# Mutating a nanobody against a DUF2922 domain-containing protein

The target is a DUF2922 domain-containing protein from Coprothermobacter.

Target sequence, possibly a single domain: MVTLNLSFKTDMDKTMVLRIPDPVMDLTTQQIQEAASAIVVTGVIKSEKLGKPVQLVDANYVERTATDMLP

Starting nanobody, numbered sequentially along the chain: QVQLQESGGGLVQPGGSLRLSCAASGRTVSTVPISWFRQAPGKEREFVAVAIFFLGRIFYADSVQGRFTVSRDDAKNTVYLQMNSLKPEDTAVYYCAIYDIPGDGSLIQYWGQGTQVTVSA

The two are predicted to dock like this:
Amino acid sequence: MVTLNLSFKTDMDKTMVLRIPDPVMDLTTQQIQEAASAIVVTGVIKSEKLGKPVQLVDANYVERTATDMLP
Amino acid sequence: QVQLQESGGGLVQPGGSLRLSCAASGRTVSTVPISWFRQAPGKEREFVAVAIFFLGRIFYADSVQGRFTVSRDDAKNTVYLQMNSLKPEDTAVYYCAIYDIPGDGSLIQYWGQGTQVTVSA
């Protein structure tokens, strides 16, 4: 399972991560930056504990694998 | 050069439906974030929806969640706002906008001219 993780600094000086499952794998840096800017400008995403995103600080594809140890 | 043209506005009764169109040129709608905003007379511009199609994400303002739906037609390079269960408080000029970051890192917003939606009995 692969996720695209977008990490934002918030207006409360905290980190908020938006996780996108099964992402398109060939996204460009420009597309990621434009998406992040749209999220910041529109303010659509917010958290009572973390605040509102104000700046993208990291973007990663993260793959997680699990081995089933029980029959 | 990026151009956006909204259309499809009109007069509709409360509870009715209307579909707005945002025809784009200069950029492909599937590759850039696209948003809808609205502005009623004497009020500040209000966020309605933003679609980031290449992330599979569409976000809506709380006031329209469940009533409005964004879609696209790639052949026409056009984004739609389907507005159902319309209320008088939805009366506004509706604008679409796209966000672009050219190679120098500057955020540029391109706006259309707007289309009037009026919801009244």

All structures and binding effects here are computed, and only experiments could confirm them.

## F59V/L107M/Q109I

In the binder, F59 of CDR2 rests on target V44 and I45, while in CDR3, L107 meets target S37 and Q109 grazes target V41. The mutant is a poorer predicted binder, so the starting design remains the current lead. Its pose is uncertain, but valine may be too short to cover the hydrophobic V44 and I45 pair.

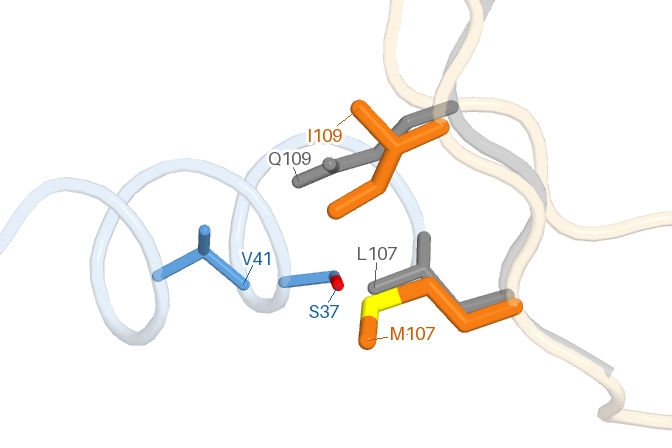
L107M and Q109I near target S37 and V41, with old side chains gray, new ones orange and target residues blue. Dashes in these pictures mark polar contacts in a single prediction; the text goes by what most predictions agree on, which may be fewer bonds.

## V50Y/F54L/L55I

These mutations all fall in CDR2. V50 contacts target T42 and V44, F54 covers target L27, Q31 and A35, and L55 skims a hydrophobic patch including target I20. Predicted affinity falls. No reliable pose emerges, though crowding by tyrosine or loss of the F54 ring could be responsible.

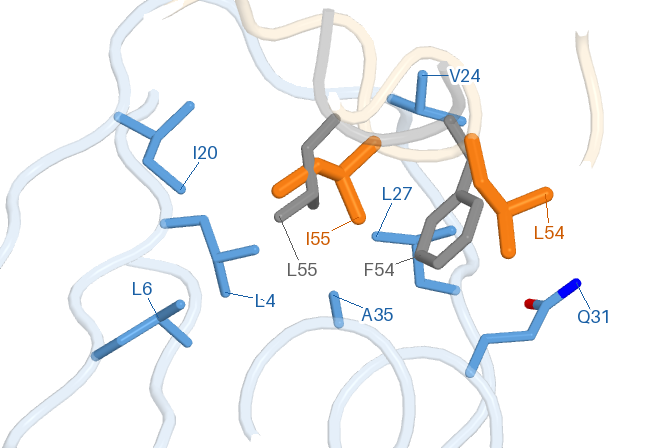
F54L and L55I beside target I20, L27, Q31 and A35.

## L107N

Binder L107 holds a nonpolar side chain against S37, on a target helix. With asparagine there, predicted affinity rises sharply, and this mutant becomes the current lead. N107 forms a hydrogen bond to S37. A compact amide probably suits the surroundings of the serine hydroxyl better than leucine, whose side chain cannot hydrogen-bond.

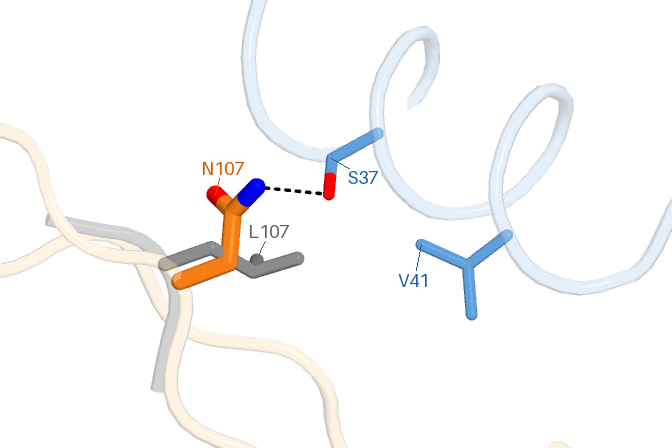
L107N with target S37 and V41.

## R27K/I52Y/R57W/N107L

R27 in CDR1 forms a salt bridge with target E34. In CDR2, I52 contacts target A35 and I39, while R57 lies on target I20 and hydrogen-bonds to the backbone of target R19. N107 bonds to target S37. This mutant ranks far lower. It cannot be placed reliably, but undoing L107N probably hurts, and the bulky aromatics may add crowding.

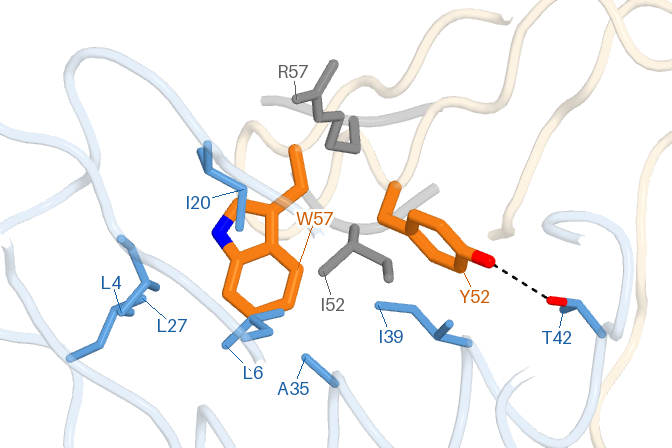
R57W and I52Y near target I20, A35 and I39.

## T31V/R57H

Binder T31, in CDR1, makes a backbone hydrogen bond to target Q31, and R57 engages target R19 and I20. The result is a much poorer predicted binder. Both hydrogen bonds disappear: V31 only brushes the target, H57 stays on I20, and binder L55 settles against target A35. These contacts do not reveal why the drop is so large or which mutation causes it.

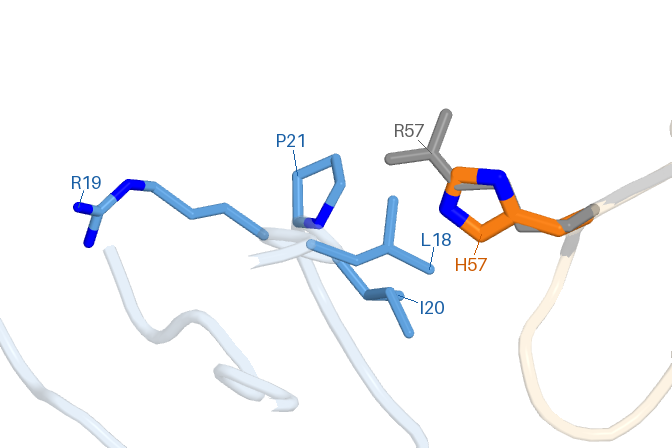
R57H beside target L18, R19, I20 and P21.

## R27K/P33L/I101M

All three binder residues meet target E34. R27 supplies the salt bridge, P33 in CDR1 also touches target A38, and I101 in CDR3 also touches target Q33. Predicted affinity falls steeply. The new contacts are uncertain; replacing a rigid proline may reshape CDR1, or lysine may bridge less well than arginine.

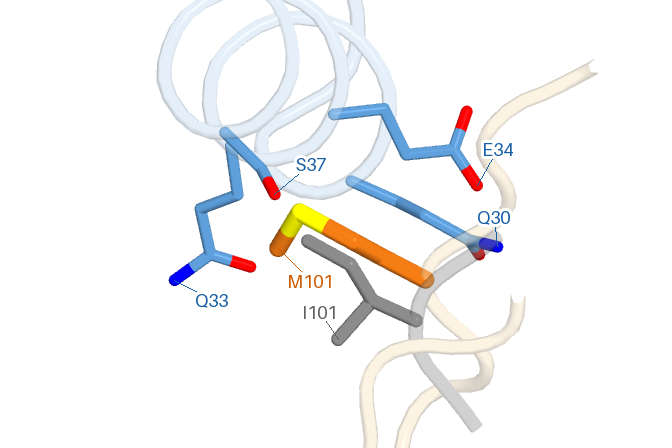
I101M, overlaid on the current lead's pose, with target Q30, Q33, E34 and S37.

## Y99F

This mutation removes the hydroxyl from Y99, a CDR3 residue lying across target A38, V41 and T42. The mutant ranks about level with the current lead and is not kept. F99 retains only V41, and binder V50 loses contact with target V44. The hydroxyl apparently contributes little.

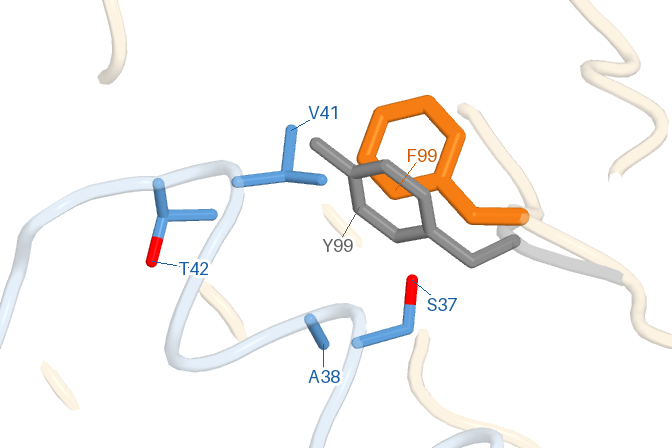
Y99F against target S37, A38, V41 and T42.

## T31N/P33H

In CDR1, T31 has its backbone hydrogen bond to target Q31, and P33 fits against target E34 and A38. The mutant is expected to be a much weaker binder. Its placement is unresolved. Both mutants lacking P33 fare badly, which suggests that the small, rigid ring matters, although neither isolates it.

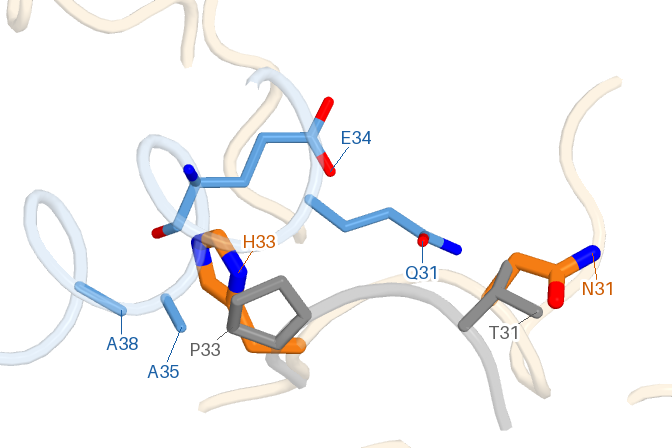
P33H and T31N near target Q31, E34, A35 and A38.

## R57F

Binder R57 bonds to the backbone of target R19 and leans on target I20. Predicted affinity is essentially unchanged with phenylalanine, and arginine stays. F57 contacts target V44 and I45 instead, so new hydrophobic packing may offset the lost interactions.

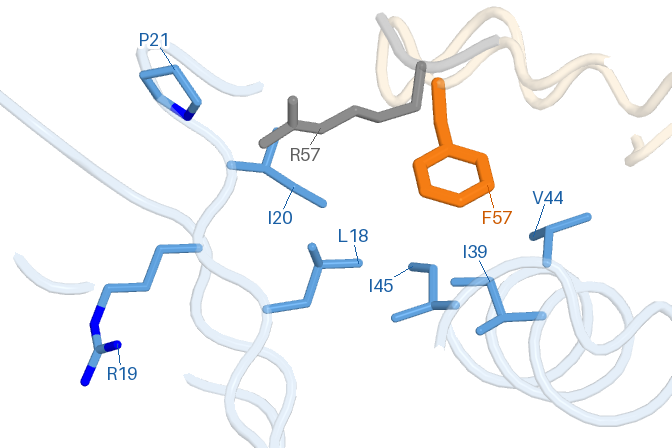
R57F among target R19, I20, V44 and I45.

## I52V/R57Y/Y99H/Q109P

In CDR2, I52 touches target A35 and I39, and R57 target R19 and I20. In CDR3, Y99 covers target A38, V41 and T42, while Q109 just reaches V41. The ranking hardly moves, and the current lead stands.

V52 only grazes A35, Y57 keeps I20, and H99 keeps A38 and V41. Meanwhile, P109 presses on V41 and binder framework residue F37 gains T42. Gains and losses plausibly cancel.

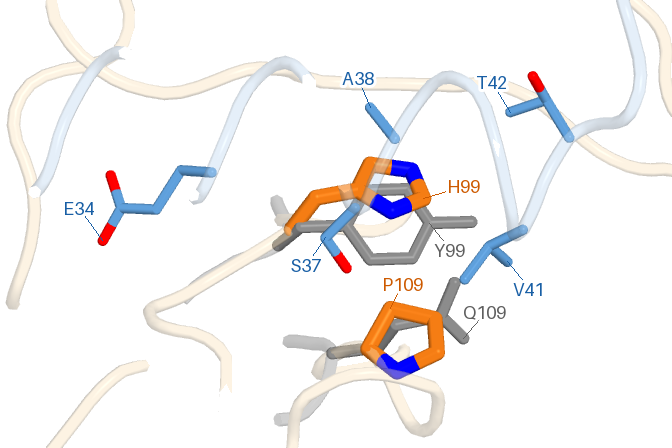
Y99H and Q109P with target A38, V41 and T42.

## T31E/R57L

Binder T31 and R57 provide hydrogen bonds to target Q31 and R19, respectively, and R57 also touches target I20. This mutant is a better predicted binder and becomes the current lead.

E31 makes only slight contact with target Q31 and E34, and L57 rests on I20. T31V/R57H loses the same hydrogen bonds, so their loss alone cannot explain that mutant's drop. Leucine may match the aliphatic I20 better than histidine does, but E31 could also contribute.

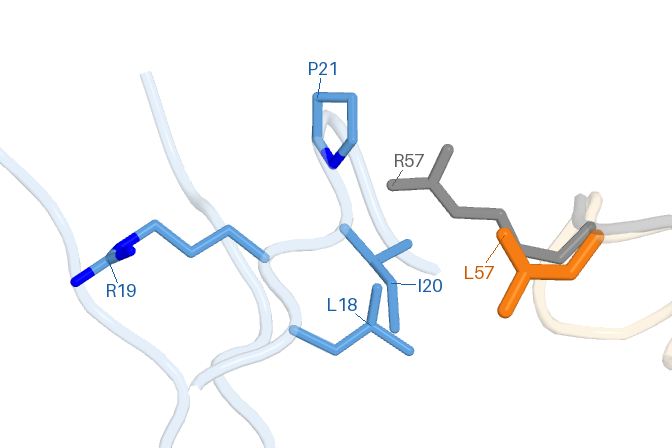
R57L beside target L18, R19, I20 and P21.

## L55R/Y99I

Binder L55 now sits against target I20, and Y99 spans target A38, V41 and T42. The pair ranks far lower. Without a dependable pose, the cause is conjecture: arginine would bring a charge into a hydrophobic patch, and isoleucine lacks the flat ring of tyrosine.

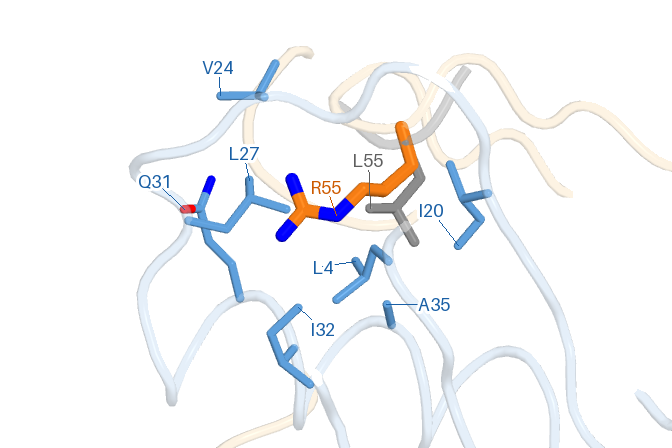
L55R, superimposed on the current lead's pose, near target L4, I20, V24 and L27.

## F59M/N107I

Binder F59 covers target V44 and I45, and N107 hydrogen-bonds to target S37. Predicted affinity falls a long way. M59 keeps both partners, I107 touches S37 without a hydrogen bond, and binder Y99 loses target T42. A nonpolar residue at 107 is a likely cause, given the L107N result, though losing the F59 ring may also matter.

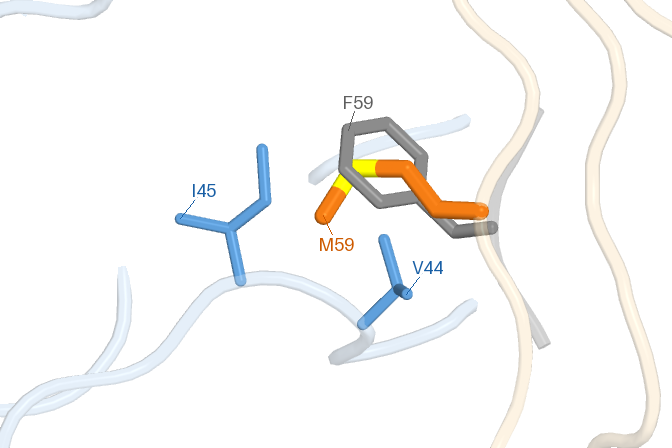
F59M against target V44 and I45.

## I52Q/F54Y/F59M

These hydrophobic CDR2 residues cover a broad surface: I52 meets target A35 and I39, F54 target L27, Q31 and A35, and F59 target V44 and I45. A far weaker binder is expected from this combination. No trustworthy pose is available, but burying an amide and a hydroxyl against largely nonpolar residues could be costly.

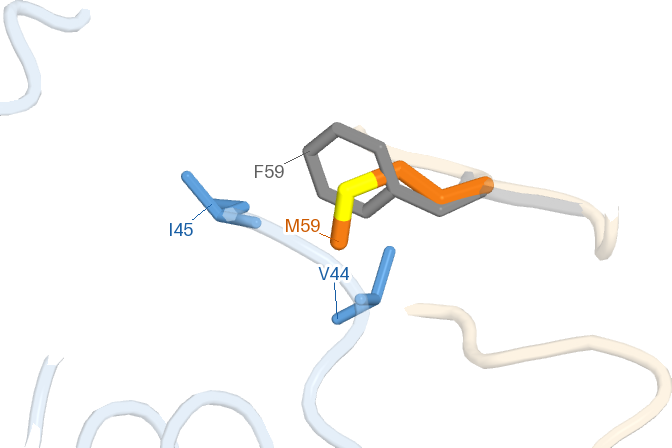
F59M, laid over the current lead's pose, with target V44 and I45.

## E31D/Y99F/D100V/Q109V

D100 in CDR3 holds a negative charge close to target E34, which is also negative. Binder E31 brushes target Q31 and E34, Y99 covers target A38, V41 and T42, and Q109 skims V41. Predicted affinity rises, and all four mutations pass into the current lead.

V100 lightly touches E34, D31 and F99 keep their predecessors' contacts, and V109 has no lasting partner. Binder I101 gains a backbone hydrogen bond to target Q30, while V50 loses target V44. Relief of charge repulsion is a plausible explanation, especially as Y99F alone is neutral, but D100V is not tested separately.

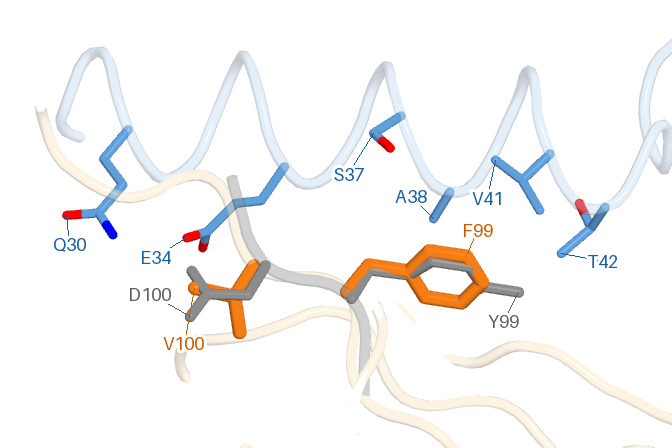
Y99F and D100V near target E34, A38, V41 and T42.

## I101L/P102L/S106R

In CDR3, I101 makes backbone hydrogen bonds to target Q30 and E34 and lies against target Q33 and E34. P102 grazes Q30, and S106 has no consistent contact. The mutant ranks higher and takes over as the current lead.

L101 preserves those interactions and adds packing against Q30, while L102 and R106 make no persistent contact. Binder L55 gains packing on target I20, F99 loses target T42, and N107 now touches target S37 without its hydrogen bond. The loop may fit the helix better overall, and that particular bond seems dispensable here.

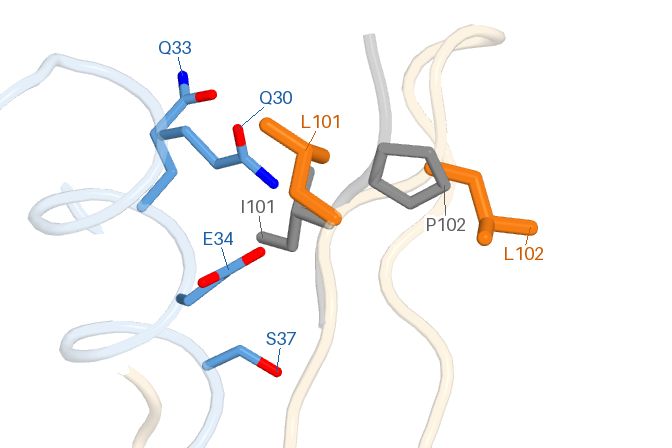
I101L and P102L beside target Q30, Q33, E34 and S37.

## D31E/V100T/L101R

Binder D31 brushes target Q31 and E34, V100 just reaches E34, and L101 engages target Q30, Q33 and E34. Predicted affinity stays about the same, so the current lead is retained.

E31 remains peripheral, and T100 hydrogen-bonds to E34. R101 keeps the backbone bonds and adds a hydrogen bond to Q33 but loses packing on Q30, while binder F99 regains target T42. The new bonds may only repay the cost of stripping water from polar groups.

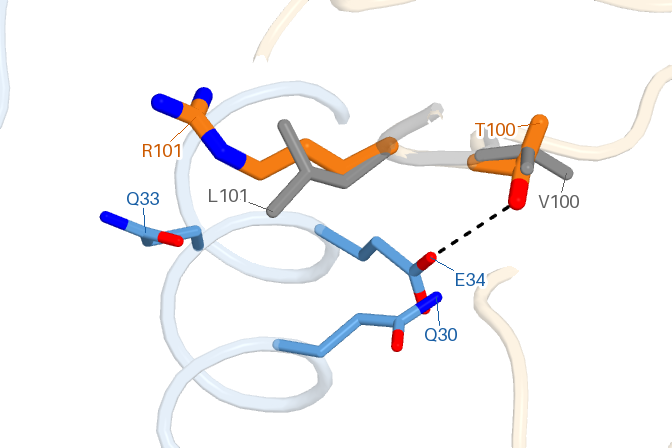
L101R and V100T with target Q30, Q33 and E34.

## T31D/R57L/Y99F/D100V/I101L/P102L/S106R/L107N/Q109V

The best design overall is the I101L/P102L/S106R mutant, which carries all these accumulated mutations. It is a far better predicted binder than the starting nanobody, and its interface is modelled with confidence.

Final sequence: QVQLQESGGGLVQPGGSLRLSCAASGRTVSDVPISWFRQAPGKEREFVAVAIFFLGLIFYADSVQGRFTVSRDDAKNTVYLQMNSLKPEDTAVYYCAIFVLLGDGRNIVYWGQGTQVTVSA

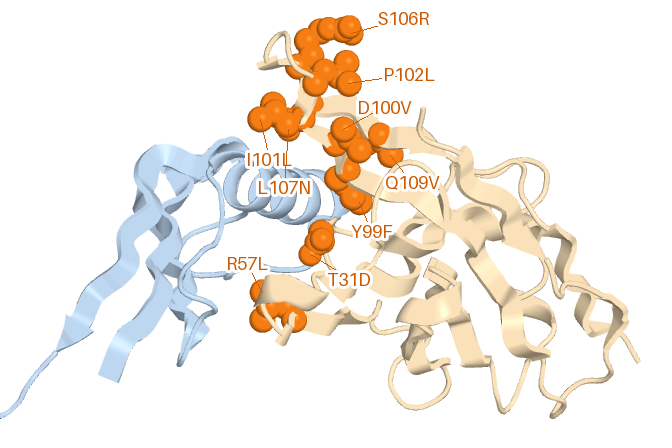
The whole final complex, with the target pale blue, the binder pale orange and side chains that differ from the start as orange spheres.

## What this target wants from a binder

The predictions favor a hydrophobic CDR2 face: I52 on target A35 and I39, F54 on target L27, Q31 and A35, L55 and L57 on target I20, and F59 on target V44 and I45. Binder V50 and framework F47 extend this face to target T42. Position 57 also accepts phenylalanine.

Along the target helix, they favor a small polar residue at binder position 107, where asparagine facing target S37 gives the only gain traced to a single mutation. The best design also has a ring at 99 over target A38 and V41, an uncharged residue at 100, and leucine at 101 with backbone hydrogen bonds to target Q30 and E34. It retains P33 and the salt bridge from R27 to target E34.

The predictions disfavor leucine at binder position 107. More tentatively, because the evidence comes from combined mutations, they argue against isoleucine there, a negative charge at 100, replacing P33 or F59, and adding polarity at 52, 54 or 55. Extra hydrogen bonds alone do not guarantee higher predicted affinity.